Designing a minibinder for prephenate dehydrogenase: questions and answers

The target is prephenate dehydrogenase from Paraferrimonas, possibly a single domain of it, and the binder is an 81-residue minibinder.

Target sequence: MATDTVLAQIRASLQTAYRQVHDADKTLEQLGQKGHANFGKIFKADQGFTAESNRFMPYLEEVVSDYDKLAASEQLDPEQLKPLVSKLGLLLNTLAQFKQQLSGAQKSQS

Starting design: MSELTIEKVEEIYEEAKREFPEEFRRDPAGAYLFFALKLVQVMNQPNLSEEERRRVKRFFDEIWEKLMRALEESAEEEESQ

Here is the predicted structure of the unmutated complex.
Amino acid sequence: MATDTVLAQIRASLQTAYRQVHDADKTLEQLGQKGHANFGKIFKADQGFTAESNRFMPYLEEVVSDYDKLAASEQLDPEQLKPLVSKLGLLLNTLAQFKQQLSGAQKSQS
Amino acid sequence: MSELTIEKVEEIYEEAKREFPEEFRRDPAGAYLFFALKLVQVMNQPNLSEEERRRVKRFFDEIWEKLMRALEESAEEEESQ
Repeated sequence: MATDTVLAQIRASLQTAYRQVHDADKTLEQLGQKGHANFGKIFKADQGFTAESNRFMPYLEEVVSDYDKLAASEQLDPEQLKPLVSKLGLLLNTLAQFKQQLSGAQKSQS
Repeated sequence: MSELTIEKVEEIYEEAKREFPEEFRRDPAGAYLFFALKLVQVMNQPNLSEEERRRVKRFFDEIWEKLMRALEESAEEEESQ
């Protein structure tokens, strides 16, 4: 059933994002403890999120809330699905960029 | 280091359609969702030119329309059952 497979795929992506967010937020906390400047908000107001935070977890929680609303409907509402996919893709990309920036800082960026 | 480009996503998509048509037939909505997510990730890359951004957006809109049609067809199938 297409609804079930779409929801399952989103859920799997959220599970991956959760692990990455957990690691990223730990790194941000460690950088703050070492006296590095605190990071500003992860996302700008015009990027689709209503959350505003210098950590990733509140943004993931917003997408999880969107997922819960989407999953409560019997049919996938396109008006709910598109913002969810947009925010999730942005979150995943930003997590990947953050991880690469840390690796580049350790190895000199090529 | 840079992981994903519009050209790579287009290449993977065409290869997937050609080499794994059964998966597209069995779960077209899942397949299109996968590519929609990849395209959003590409769209948000920091080094994207304006031309690349428009190309990604056009491809995303195409994939999104296919996703919507796949979901509609699935719903019609369920009503018939």

Every structure, contact, gain and loss described here is computed; none has been measured.

1. What happens when the starting design, the first incumbent, takes P46L and L67G together? In the binder, P46 sits in a loop and packs on the target's Q97, while L67, on helix 4, lightly touches the target's L81.

Prediction: the double replacement is expected to be a far weaker binder, and the incumbent stays. The model gives no reliable placement for the variant, so its new contacts are unknown. Glycine removes the whole leucine side chain, which may cost greasy contact, but the round cannot separate the two replacements.

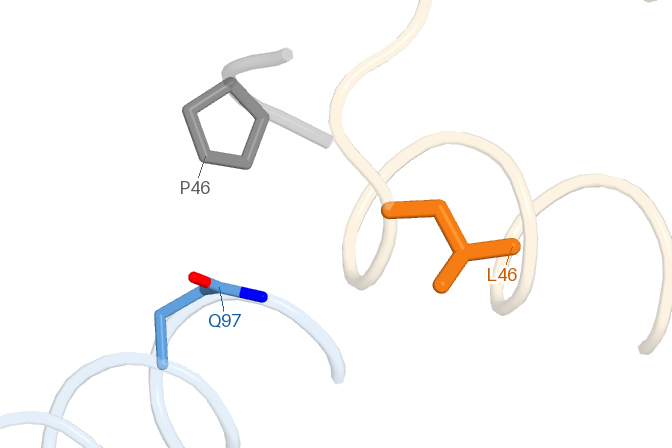
Close-up of P46L laid onto the earlier design's pose, with the old side chain gray, the new one orange and the target's Q97 blue. The close-ups each come from a single predicted structure, whose polar contacts are dashed; the text goes by what most predictions agree on, which may be fewer bonds.

2. Does a smaller residue suit the middle of the interface? The replacement is L33A, on the binder's helix 3, where L33 packs on the target's V6, Q9 and I10.

Prediction: this variant scores above the incumbent and replaces it, so A33 is carried forward. A33 still packs on V6 and Q9 but no longer on I10. Nearby, the binder gains contacts: A29 packs on A2, F34 packs on Q9, and the backbone of G30 hydrogen-bonds to T5. A likely reason is that the smaller side chain leaves room for its neighbors to meet the target.

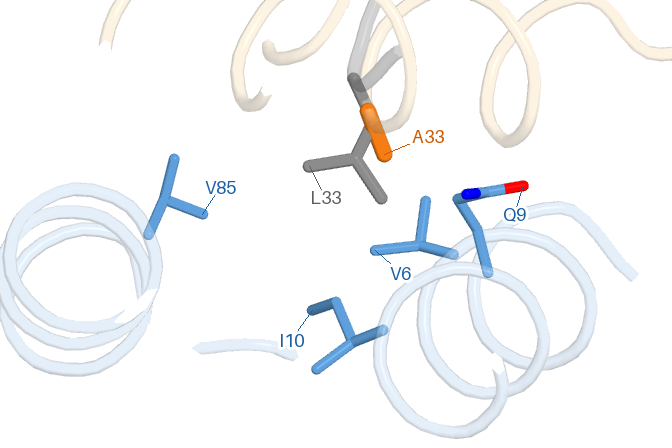
Close-up of L33A, with the target's V6, Q9, I10 and V85 drawn.

3. Can Q41L and W64V be made together? Binder residue Q41, on helix 3, packs on the target's G89, L92 and N93; W64, on helix 4, packs on L81, K82 and V85.

Prediction: binding is far weaker, and the incumbent is kept. No dependable pose emerges, so what L41 and V64 would touch cannot be said. Valine is much smaller than tryptophan and lacks its aromatic ring, so lost coverage of L81, K82 and V85 is a plausible cause, though Q41L may share the blame.

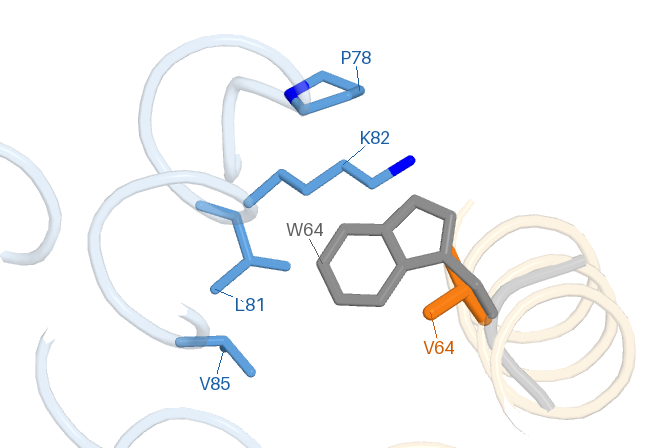
Close-up of W64V laid onto the earlier design's pose, with the target's P78, L81, K82 and V85 drawn.

4. Does a residue away from the target matter? The replacement is R26I, on the binder's helix 2, where R26 makes no steady contact with the target.

Prediction: R26I is predicted to be highly damaging, and R26 remains. The variant has no trustworthy modelled position against the target. The replacement trades a positive charge for a greasy side chain, but the contacts do not explain so large a loss.

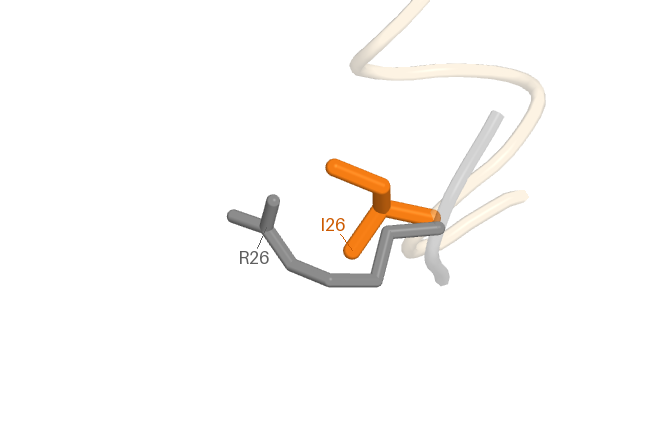
Close-up of R26I, where no target residue is close enough to be drawn.

5. What if E3T and N44L are combined? The binder's E3, in a loop, has only a faint contact with the target's Q100. N44, on helix 3, packs on L90 and N93, and its backbone hydrogen-bonds to N93.

Prediction: the pair scores far below the incumbent, which is unchanged. The new interface cannot be read with confidence. Leucine lacks asparagine's polar group, which may suit the target's polar N93 less well; still, E3T changes at the same time, so neither replacement can be singled out.

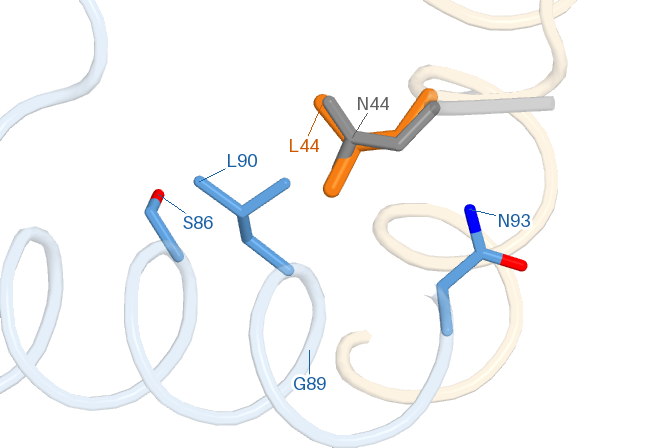
Close-up of N44L, with the target's S86, G89, L90 and N93 drawn.

6. Will the binder accept G30D with F60Y? G30 is on helix 3, its backbone hydrogen-bonding to the target's T5. F60 is on helix 4 and packs on K82.

Prediction: a large loss, leaving the incumbent in place. The model does not settle on a believable complex. Aspartate adds a charged side chain where glycine has none, and this may be hard to accommodate beside T5. F60Y adds only a hydroxyl group, but its share of the loss is unknown.

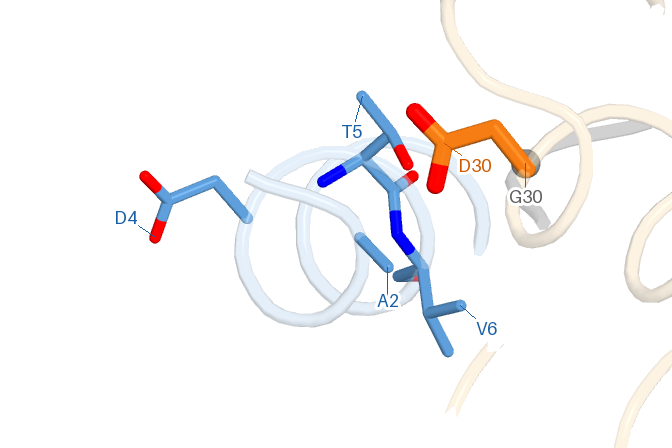
Close-up of G30D laid onto the earlier design's pose, with the target's A2, D4, T5 and V6 drawn.

7. Is there room for larger side chains near the start of the target chain? A29Q and L71F are tried together. On the binder, A29 (helix 3) packs on the target's A2, and L71 (helix 4) packs on A2 and L76.

Prediction: far weaker than the incumbent, so both original residues stay. Where Q29 and F71 would end up is uncertain. Both replacements are larger, and crowding around A2 is a reasonable guess, but the round does not show which one matters more.

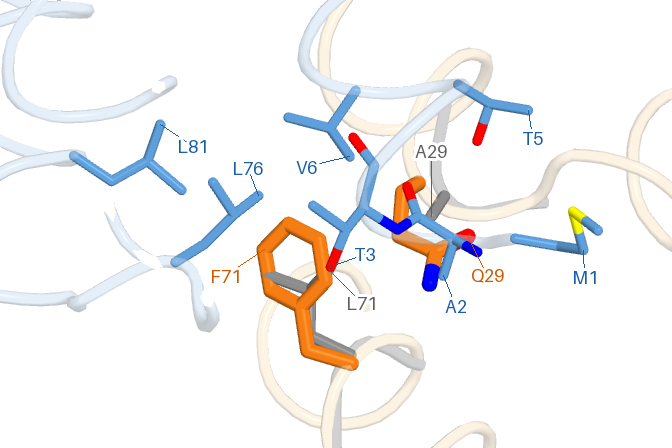
Close-up of L71F and A29Q laid onto the earlier design's pose, with the target's M1, A2, T3, T5, V6, L76 and L81 drawn.

8. Can a charge replace a greasy residue at the center of helix 3? The replacement is V40E; the binder's V40 packs on the target's S86 and G89.

Prediction: this single replacement is predicted to be severely damaging, and V40 is retained. No convincing arrangement is modelled for E40. The likely reason is that glutamate is both larger than valine and negatively charged, a poor exchange for a small greasy contact.

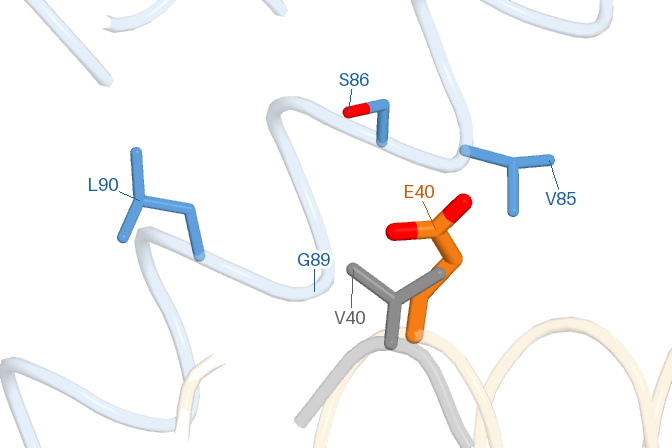
Close-up of V40E, with the target's V85, S86, G89 and L90 drawn.

9. What do Q45M and A75R do together? The binder's Q45, in a loop, grazes the target's N93 and Q97. Its A75, on helix 4, has no steady target contact.

Prediction: stronger binding than the incumbent, so M45 and R75 are both carried forward. M45 grazes the same two residues as before, while the binder's R75 now packs on the target's Q75. The long, polar arginine probably helps by reaching a polar partner that alanine does not, though the pair is only tested together.

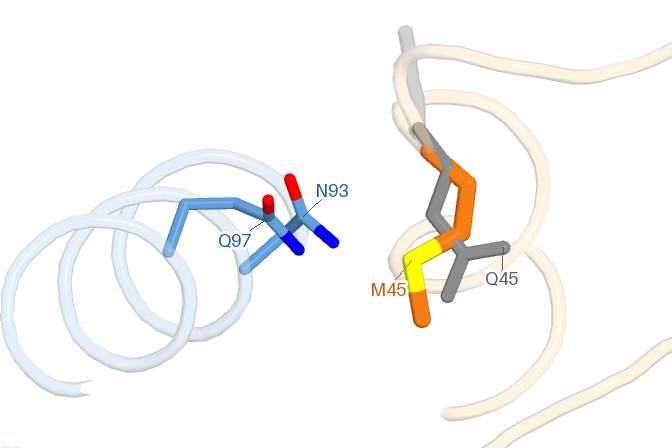
Close-up of Q45M, with the target's N93 and Q97 drawn.

10. What follows from Q41F, M45T and E78M at once? In the incumbent, Q41 packs on the target's G89, L92 and N93, with a backbone hydrogen bond to N93. M45 lightly meets N93 and Q97, and E78, on helix 4, just reaches M1.

Prediction: the triple replacement is expected to be a stronger binder and becomes the incumbent, with F41, T45 and M78 all kept. F41 packs on L92, N93 and A96, and its backbone hydrogen bond to N93 remains. T45 keeps only the light touch on N93, and M78 has no steady contact. The broad aromatic ring of F41 may account for the gain through L92 and A96, but the three effects are not separated.

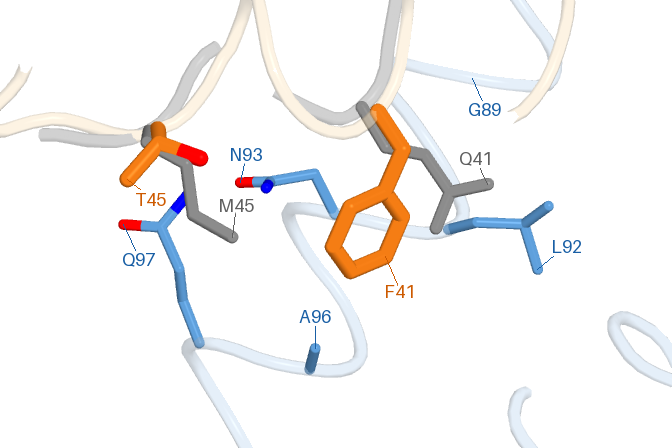
Close-up of Q41F and M45T, with the target's G89, L92, N93, A96 and Q97 drawn.

11. Do three changes outside the main contacts shift anything? A16L and E19K are on the binder's helix 1 and M43R is on helix 3; none of the old residues steadily touches the target.

Prediction: roughly level with the incumbent, so the replacements are tolerated but not carried forward. L16 and K19 still have no steady contact, and R43 only skims the target's S86. So little new contact fits a neutral result.

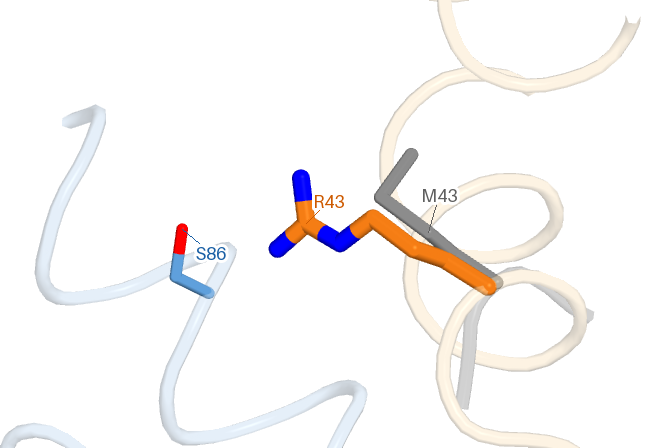
Close-up of M43R, with the target's S86 drawn.

12. Would a greasier residue serve better at position 45? The replacement is T45L, in the loop where the binder's T45 lightly touches the target's N93.

Prediction: T45L scores below the incumbent, and T45 stays. L45 has the same slight contact with N93, so the contacts do not explain the loss; they show only that the larger side chain wins nothing extra.

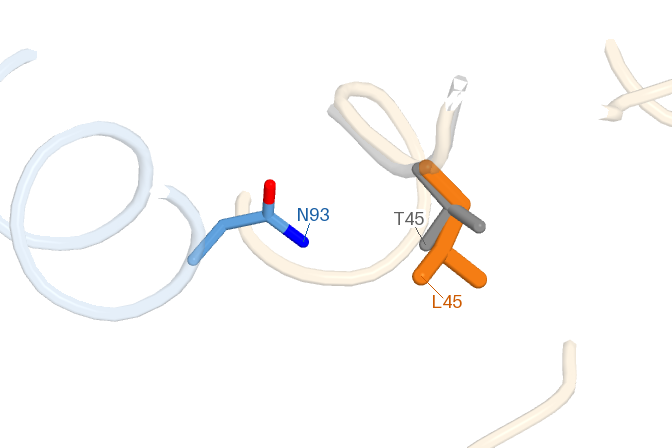
Close-up of T45L, with the target's N93 drawn.

13. Does adding contact at the edge help? The replacement is S74Y, on the binder's helix 4, where S74 makes slight contact with the target's M1 and A2.

Prediction: binding is weaker, and S74 is kept. Yet Y74 packs on M1, A2 and T3, and its side chain hydrogen-bonds to the backbone of M1. The added contacts do not explain the loss; they are a reminder that more contact need not mean a better predicted binder.

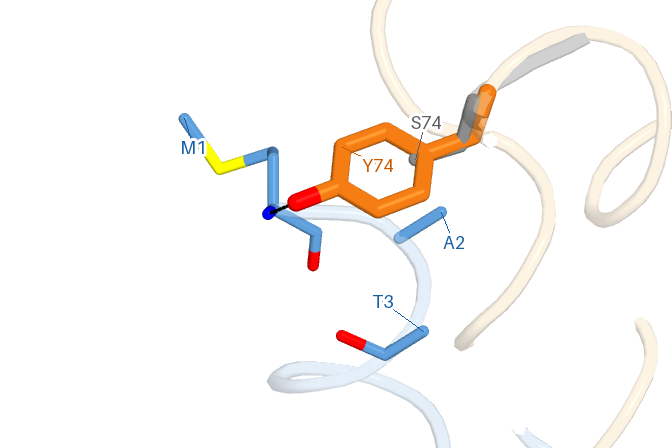
Close-up of S74Y, with the target's M1, A2 and T3 drawn.

14. How much does one leucine's exact size matter? L67V is made alone, on helix 4, where the binder's L67 lightly touches the target's V6 and L81.

Prediction: a large loss, and L67 remains. The variant lacks a pose worth interpreting. Valine is greasy too but smaller, so the lost bulk may matter, although such light contacts hardly account for the whole drop.

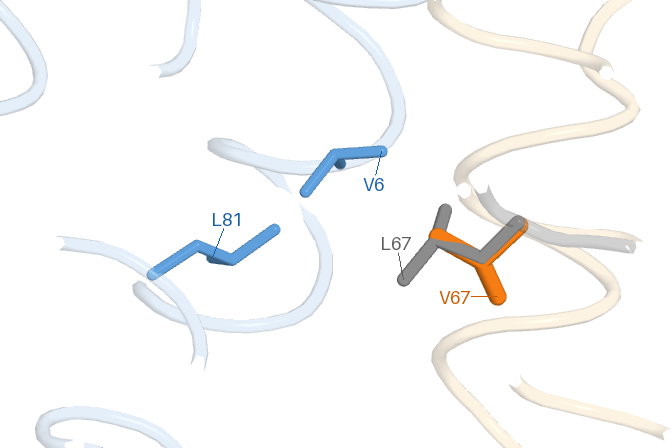
Close-up of L67V laid onto the earlier design's pose, with the target's V6 and L81 drawn.

15. Can one greasy residue stand in for another of the same size? The replacement is L37I, on helix 3, where the binder's L37 packs on the target's V85 and L88.

Prediction: about equal to the incumbent, which keeps L37. I37 makes only light contacts, but spreads them over I10, S13, V85, L88, G89 and L92. Similar size and greasiness probably explain why the exchange is tolerated.

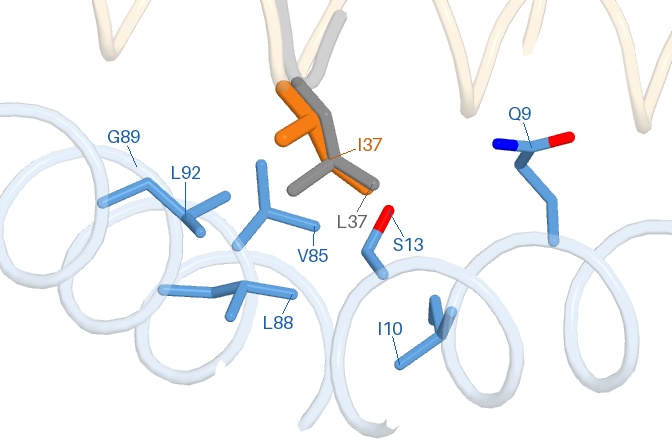
Close-up of L37I, with the target's Q9, I10, S13, V85, L88, G89 and L92 drawn.

16. What if that position becomes charged while its neighborhood gains a ring? L37R and L67F are combined; the binder's L37 packs on the target's V85 and L88, and L67 lightly touches V6 and L81.

Prediction: far below the incumbent, so neither replacement is adopted. The resulting contacts cannot be modelled with confidence. A positive charge is a poor match for greasy V85 and L88, which may explain part of the loss, but L67F could also contribute.

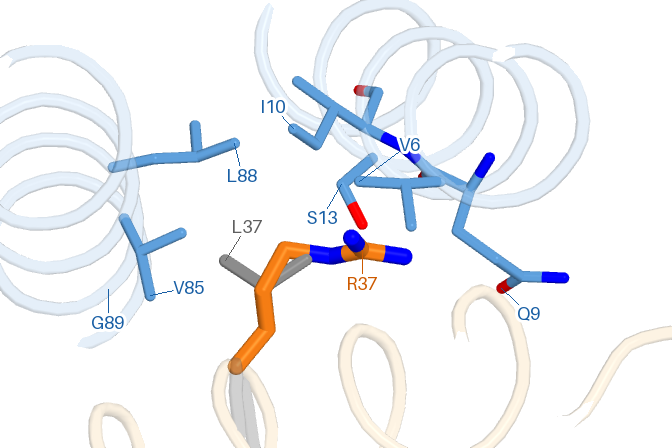
Close-up of L37R laid onto the earlier design's pose, with the target's V6, Q9, I10, S13, V85, L88 and G89 drawn.

The overall best is the incumbent from round 10, carrying L33A, Q41F, Q45T, A75R and E78M relative to the start. It is predicted to bind far more strongly than the starting design.

Final design: MSELTIEKVEEIYEEAKREFPEEFRRDPAGAYAFFALKLVFVMNTPNLSEEERRRVKRFFDEIWEKLMRALEESREEMESQ

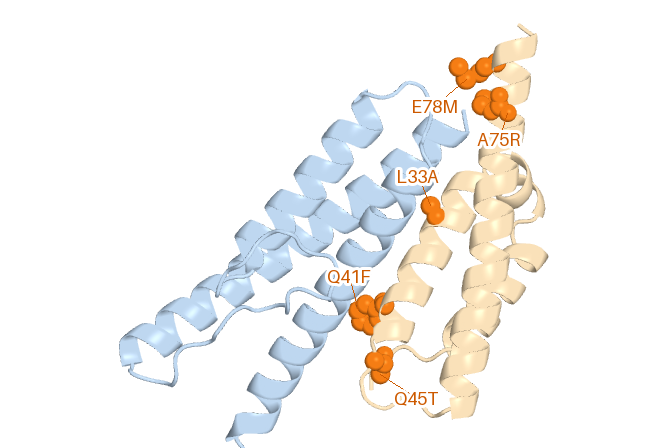
The whole final complex, with the target pale blue, the binder pale orange and the side chains that differ from the start shown as orange spheres.

What does this target want from a binder? The predictions favor a mostly greasy face on helices 3 and 4. At position 37 that means leucine or isoleucine, facing V85 and L88; arginine there fails, though only alongside L67F. Position 40 favors a small greasy valine beside S86 and G89, and glutamate is to be avoided. Position 33 favors alanine over leucine. Phenylalanine at 41 belongs to a winning combination, while leucine there is tried only in a losing one.

On helix 4, the predictions favor keeping F60, W64, M68 and L71 against K82, the L81 to V85 stretch, P78, and A2 with L76. The warnings against changing 60, 64 and 71 come from paired replacements, and M68 is never varied. Leucine at 67 looks important: valine alone is very damaging, and glycine and phenylalanine both appear in losing pairs.

At the edges, polar residues have a place: N44 near N93, threonine rather than leucine at 45, and probably R75 beside the target's Q75. The predictions also favor leaving G30, A29 and S74 small, with the evidence for G30 and A29 coming from pairs. Finally, R26 is worth keeping even though it touches nothing on the target.